# Reading a nanobody interface on a cupin domain

A tryptophan sits on one strand of this binding site, with charged and hydrophobic side chains nearby and a proline-rich loop to one side. The target is a (S)-ureidoglycine aminohydrolase cupin domain-containing protein from Sphingomonadaceae, and the binder is a 125-residue nanobody.

Target: MAAIKFMARQAFDALGEGKPVPEPLGVPVSHVRSMSQPSSSAAGTRCGVWECTPGRWRRQITQAEFCHFLEGDCTFEPEDGEPVVINGGDVIYFPENSLGVWDVRETCRKIFILFDESATA

Starting nanobody: EVQLVESGGGLVQPGGSLRLSCAASGVTFSDSVMGWFRQAPGKGREFVATHYSSSSSGRTNYADSVKGRFTISRDNAGNSVYLQMNSLRAEDTAVYYCLFVRYLDDNIYDYVTYWGQGTQVTVSS

Folding the sequences together gives this model.
């Protein structure tokens, strides 16, 4: 069994061209660059790095996410509930089926793992 | 094999109207985004309007510069999108690009974006 290593700072430098977010809410339009790969798990677990430039945009996510923001300044505004202000260094857990709005003020970079909360087989 | 076919561009006077159409082929599903970006000469592409559709719901978003003048709509099958443009102004002159976004099954961080060839809209007296 072998560990999988990401060199997080260098991984961001190697990312390709950004693409606009699917549901922008205004200007500027956030662009996302990311790299992910499946973990050794067969349960659809994925991990990687993600970068998002400033902008407001709607997020739809079905899997749970644990992530660490290496840098950035943003707020996640859930459809129901209180906004979550996020800065570099913060660790965030998003439950399954999160829907809300990202308000990205300074380019965010994070490492993440996506997984299913209800996967117990 | 996804193809987007745009139509409806042209020359129109200020205050006039145009209706843009875009048909997607090679895909059929409800969980997707269709919409419009535009690009004026010497500028980057700018967001105009998007329409998200799922089996149970839909939502639309508009750039502030077009709210109240432009209306995005989507047919019942979700394969075509329309942009009704009213009260056109000189600053609306641009190439309008249709987009189609498909979310990947198990990883909504990844999505595939397809662009049309663009249709010219010119607003001039």
């Amino acid at each position: 069994m072998a560990a999988i290593k990401f060199m997080a700072r260098q991984a961001f430098d190697a990312l390709g061209e950004g693409k606009p977010v699917p549901e922008p809410l205004g200007v500027p339009v956030s662009h996302v660059r990311s790299m992910s790969q499946p973990s050794s798990s067969a349960a659809g677990t994925r991990c990687g790095v993600w970068e998002c430039t400033p902008g407001r945009w709607r997020r739809q996510i079905t899997q749970a996410e644990f992530c660490h923001f290496l840098e950035g300044d943003c707020t996640f505004e859930p459809e129901d509930g209180e906004p979550v202000v996020i800065n570099g260094g913060d660790v965030i857990y998003f439950p399954e089926n999160s829907l809300g709005v990202w308000d990205v003020r300074e380019t965010c970079r994070k490492i993440f793992i996506l997984f299913d909360e209800s996967a117990t087989a | 094999e996804v193809q987007l076919v745009e139509s409806g561009g042209g020359l129109v006077q200020p205050g006039g109207s145009l209706r843009l159409s875009c048909a997607a082929s090679g895909v059929t599903f409800s969980d997707s985004v269709m919409g419009w970006f535009r690009q004026a000469p010497g500028k980057g592409r700018e967001f105009v309007a998007t329409h998200y559709s799922s089996s149970s719901s839909g939502r639309t978003n508009y750039a502030d510069s077009v709210k109240g003048r432009f209306t995005i709509s989507r047919d019942n099958a979700g394969n075509s999108v329309y942009l009704q443009m009213n009260s056109l102004r000189a600053e609306d002159t641009a190439v309008y690009y249709c987009l189609f976004v498909r979310y990947l099954d198990d990883n909504i961080y990844d999505y595939v974006t397809y662009w049309g060839q663009g249709t010219q809209v010119t607003v001039s007296s």

All structures and changes in binding here are predictions, not measurements. Numbering is sequential along each chain, not an antibody scheme. Mutations always belong to the nanobody, and target residues are marked as such. Each design is built on and compared with the working design, the best so far.

## CDR2 and its CDR3 partners

Problem: What happens with T50L in CDR2 and Y103T in CDR3?

Solution: The pair is expected to reduce affinity sharply. T50 only grazes target P22, E23 and P24, while Y103 rests on target P22. No reliable pose emerges, so the new contacts are unknown.

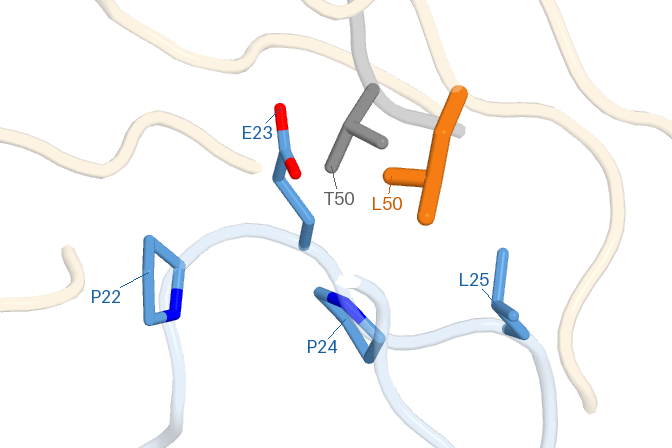
T50L near target P22, E23, P24 and L25, with the old side chain gray, the new one orange and target residues blue. Throughout, dashed lines are the polar contacts of just the one model drawn; the text goes by what most predictions agree on, which may be fewer bonds.

Problem: How does CDR2 respond to Y52N/R59Y?

Solution: A large destabilization is predicted, with no trustworthy pose. Both original residues hydrogen-bond to target Q60. Y52 also packs against target E23, and R59 forms a salt bridge with it that a neutral tyrosine cannot replace.

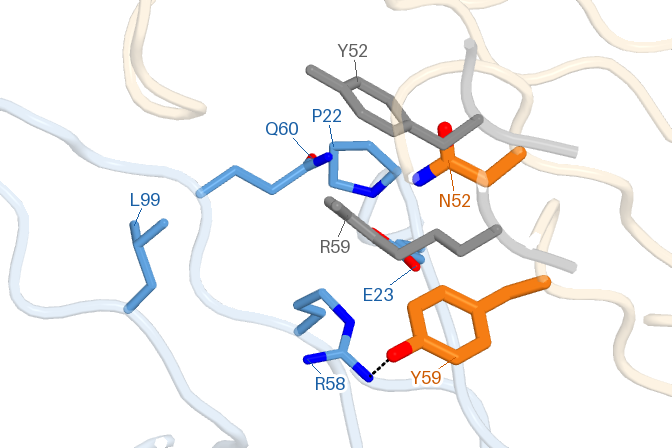
R59Y and Y52N near target E23, R58 and Q60.

Problem: What about T50R/Y109N?

Solution: Expected affinity falls steeply, and the binder cannot be placed confidently. Y109 in CDR3 fills a pocket of target W50, I61, F112 and L114 and hydrogen-bonds to target E65 and K110. Asparagine is much shorter, though arginine crowding position 50 could also be responsible.

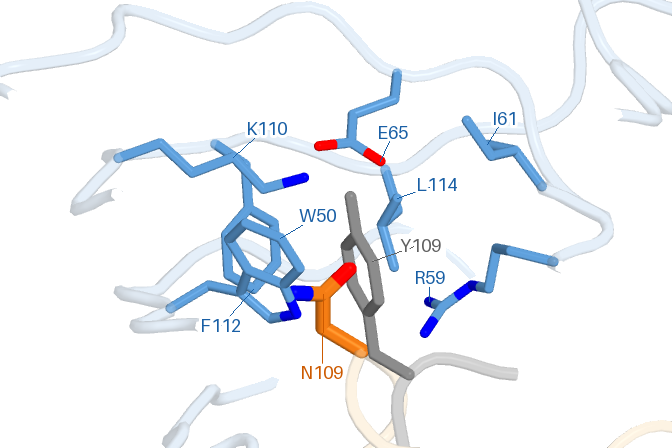
Y109N near target W50, E65, K110 and F112.

## CDR3 between the pocket and the proline-rich loop

Problem: What do two valines, Y109V/T113V, do?

Solution: They are expected to enhance affinity, and this becomes the working design. V109 gives up the tyrosine's hydrogen bonds and touches only target F112. V113, however, packs against target K19 and P20, where threonine had no lasting contact. That hydrophobic contact, plus new hydrogen bonds from N61 and Y103, may outweigh the loss.

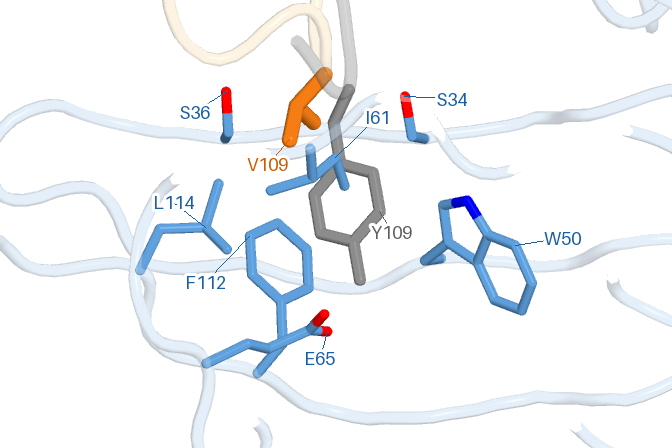
Y109V near target W50, E65, F112 and L114.

Problem: How do the larger rings of Y111W/V113F fare?

Solution: They are predicted to destabilize the complex. W111 reaches target V21, V32 and W57 but loses the tyrosine's hydrogen bond to the backbone of target P20. F113 shifts from target K19 toward V21 and P22. Two hydrogen bonds to target Q60 also vanish, suggesting that the bulk displaces the binder.

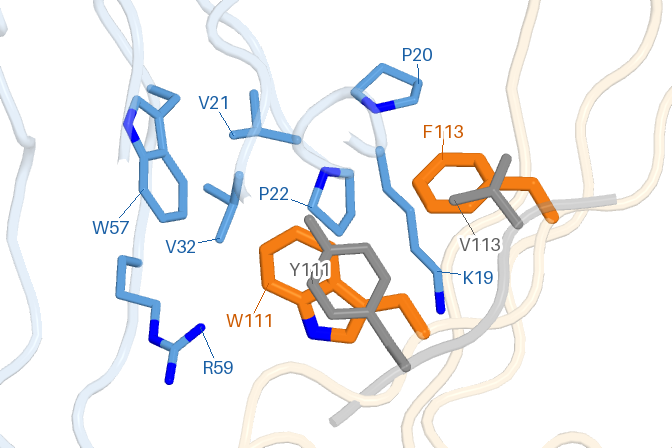
Y111W and V113F near target K19, P20, V21 and P22.

Problem: What follows from Y52N/Y111M?

Solution: Predicted affinity drops heavily, without a dependable pose. Y52 had lain against target E23 and Q60, and Y111 against target K19 and P22. Both rings go at once, and methionine has no hydroxyl to offer the backbone of target P20.

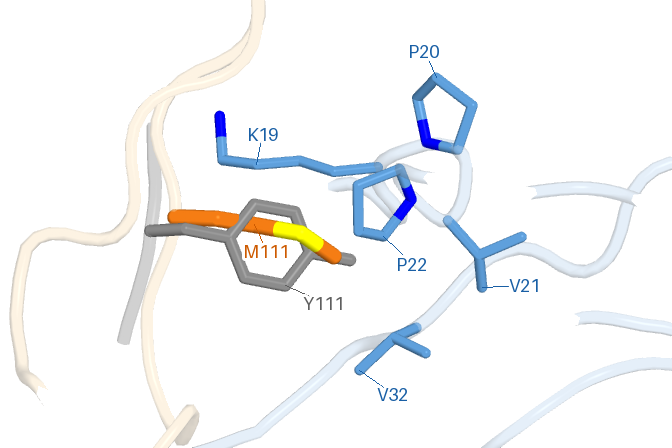
Y111M near target K19, P20 and P22.

Problem: What is the effect of I108Y/V112D in CDR3?

Solution: The pair is predicted to stabilize the complex and is carried forward. Y108 keeps contact with target Q60 and trades target I61 for T62, polar neighbors that may suit tyrosine. Position 112 makes no stable contact before or after, so the contacts cannot explain its share.

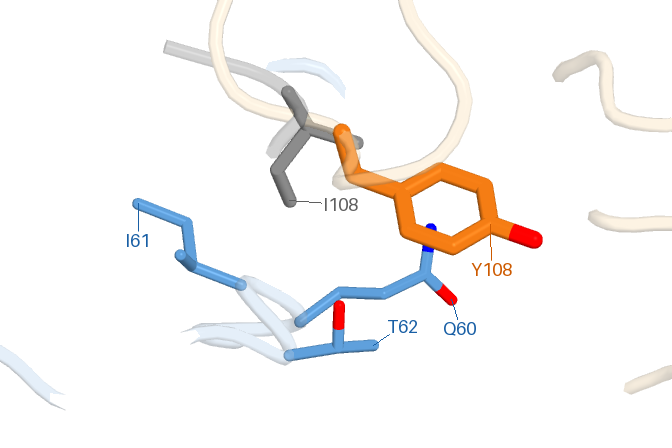
I108Y near target Q60, I61 and T62.

## The contacts of positions 52, 103 and 109

Problem: Where does Y52F/V109Y lead?

Solution: Affinity is expected to rise, giving a new working design. F52 keeps target E23 but leaves Q60. V109 had by now settled against target R46 and L114. Tyrosine returns to the pocket, packing on target W50, R59, F112 and L114 and hydrogen-bonding to target E65 and K110. This fit probably helps, although neither mutation is tested alone.

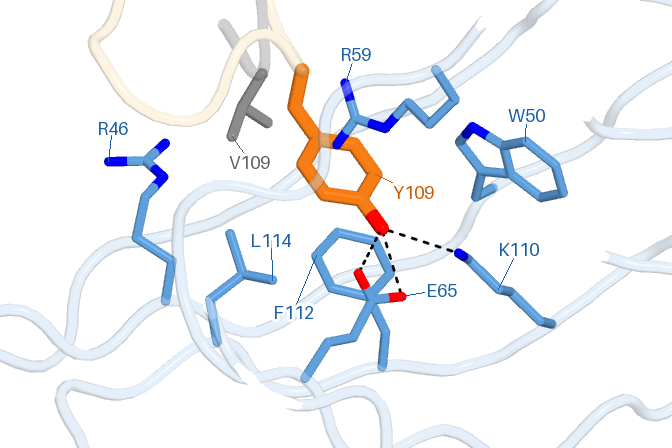
V109Y near target W50, E65, K110 and F112.

Problem: Can aliphatic side chains stand in for tyrosines in Y103V/Y109L?

Solution: The exchange is expected to reduce affinity. V103 loses hold of target P22. L109 touches target R46 and F112 but misses W50, and its side chain cannot hydrogen-bond. A new salt bridge from D105 to target R46 apparently does not compensate.

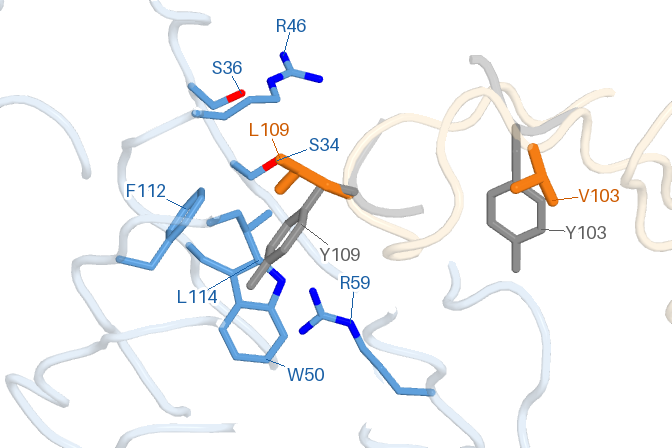
Y109L and Y103V, with target R46, W50, F112 and L114.

Problem: What if a hydroxyl moves between rings, as in F52Y/Y103F?

Solution: Predicted affinity is essentially unchanged, and the working design stays. Y52 regains target Q60, and F103 still covers target P22. Neither hydroxyl seems important, unless the two effects cancel.

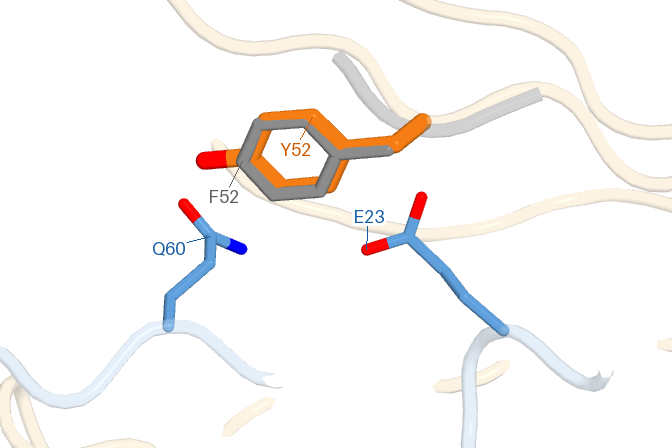
F52Y near target E23 and Q60.

Problem: How does T50L/F52N play out?

Solution: It is predicted to destabilize the complex severely, leaving no credible pose. Leucine adds bulk beside target P22, E23 and P24, while asparagine removes the ring from target E23. Each has appeared in another unplaceable design, so either could be the cause.

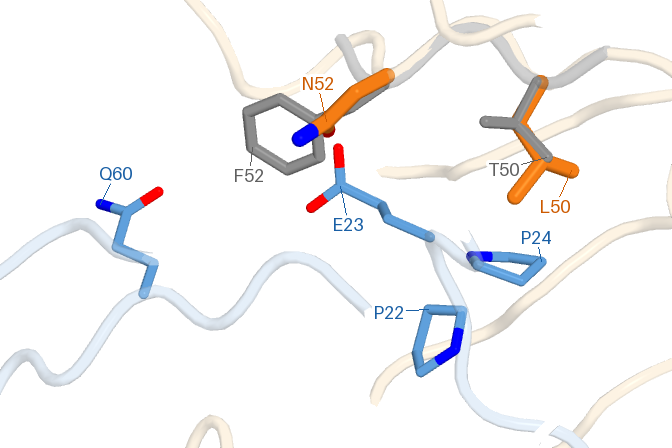
T50L and F52N near target P22, E23 and P24, with the variant laid onto the earlier design's pose.

Problem: What comes of F52T/N107Y?

Solution: Lower affinity is expected. T52 still touches target E23, though binder R59 stops packing against it. In CDR3, Y107 adds contact with target R46 but loses asparagine's hydrogen bond to target Q63, perhaps a poor trade.

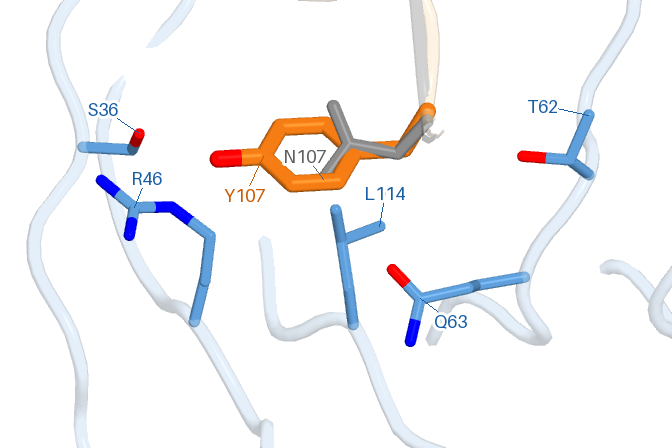
N107Y near target R46, Q63 and L114.

## Around target P22 and E23

Problem: What does Y103Q/V113W do along the proline-rich loop?

Solution: A large loss of affinity is predicted. Q103 no longer holds target P22. W113 leaves target K19 for V21 and P22, much as phenylalanine did, and Y108 loses its backbone hydrogen bond to target R59. Position 113 may have too little room for a ring.

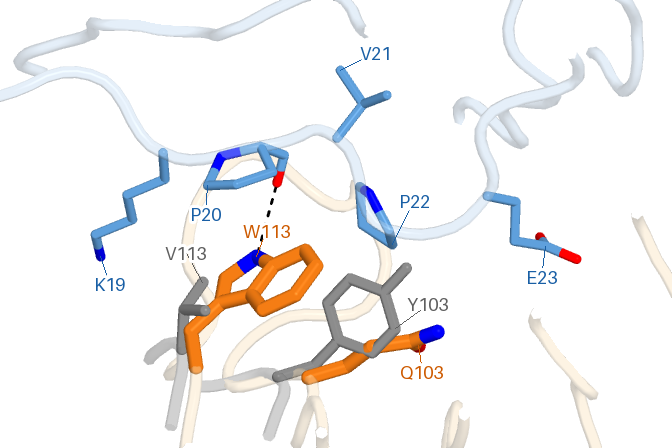
V113W and Y103Q near target K19, P20, V21 and P22.

Problem: And Y103W/Y108E?

Solution: The complex is predicted to be far less stable. W103 stays on target P22, while E108 moves from target T62 to I61 and hydrogen-bonds to its backbone. Positions 106 to 108 lose their backbone hydrogen bonds to target T62 and R59, suggesting that this stretch of CDR3 slips.

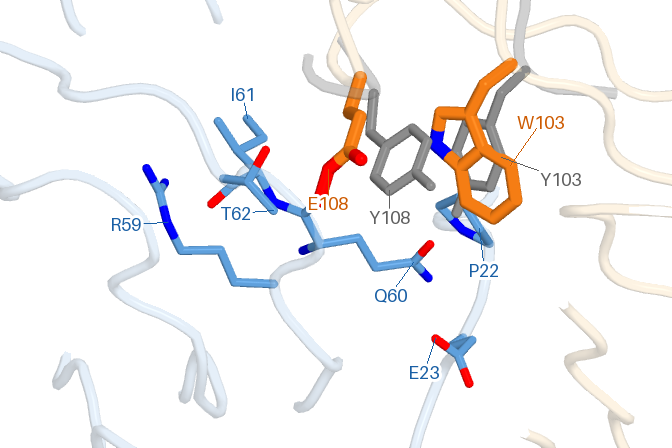
Y108E and Y103W near target P22, Q60, I61 and T62.

Problem: What results from T50F/Y103L?

Solution: These mutations are expected to reduce affinity greatly. F50 presses on target P22 and P24, and L103 keeps target P22. Yet framework F47 shifts off target L25, and binder R59 stops packing against target E23. The added ring may push its neighbors out of position.

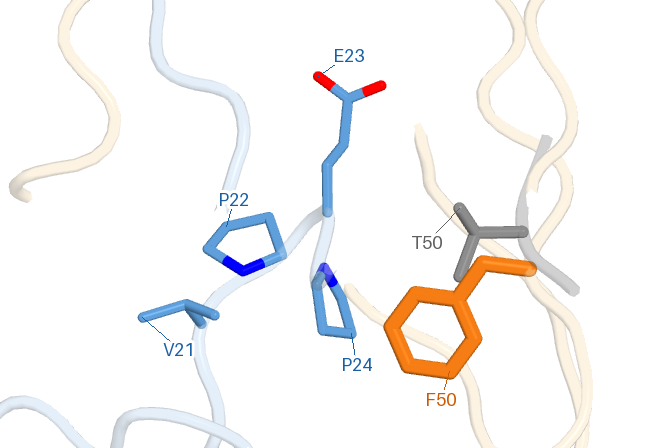
T50F near target P22, E23 and P24.

Problem: How do V33D in CDR1 and R59Q in CDR2 behave together?

Solution: Strong destabilization is predicted, with no convincing pose. Aspartate replaces a valine lying on target P22, probably bringing negative charge near target E23. Glutamine removes the salt bridge to that glutamate, even as it ends a like-charge encounter with target R58.

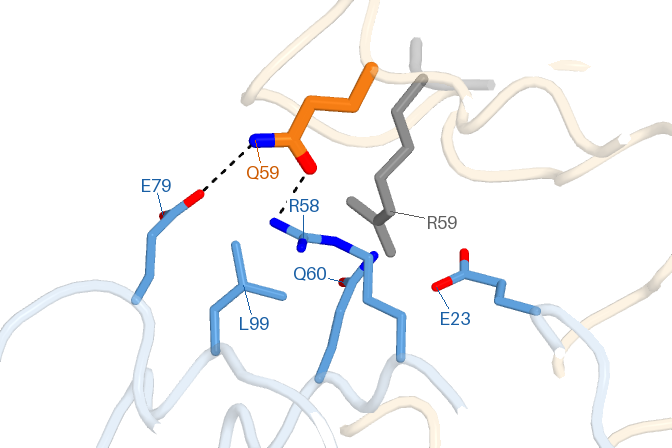
R59Q near target E23, R58 and Q60.

## The whole interface

The best design is the one produced by Y52F/V109Y. It differs from the start by Y52F/I108Y/V112D/T113V, with Y109 restored. Its interface is confidently modelled, and it is expected to enhance affinity greatly over the start.

Final nanobody: EVQLVESGGGLVQPGGSLRLSCAASGVTFSDSVMGWFRQAPGKGREFVATHFSSSSSGRTNYADSVKGRFTISRDNAGNSVYLQMNSLRAEDTAVYYCLFVRYLDDNYYDYDVYWGQGTQVTVSS

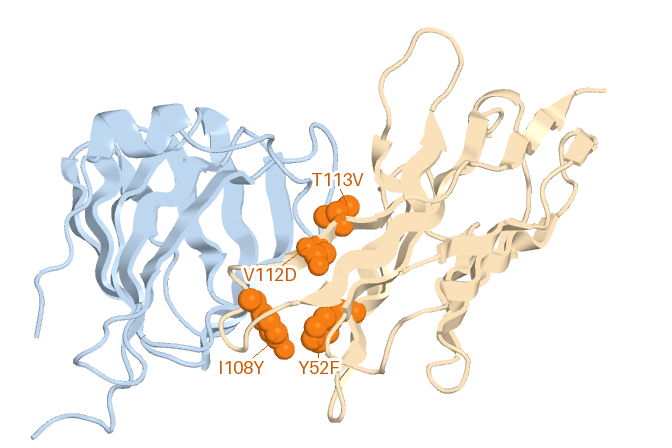
The final complex, target pale blue and binder pale orange, with side chains that differ from the start as orange spheres.

Because mutations come in pairs, preferences at single positions are inferences. The predictions favor tyrosine at binder position 109, with its ring against target W50 and F112 and its hydroxyl reaching target E65 and K110, although valine is tolerated alongside T113V. Next to it, they favor Y108 over target Q60 and T62, and N107 bonding to target Q63.

Along the proline-rich loop, the predictions favor Y111 and a compact V113 against target K19 and P20, with V33 and a tyrosine or phenylalanine at 103 on target P22. Target E23 is best met by binder R59 and a phenylalanine or tyrosine at 52.

Designs are predicted to fare worse when they enlarge T50, put a ring at 113, replace Y111, shrink 52 or 103, remove the charge at 59, or add an acid at 33 or 108.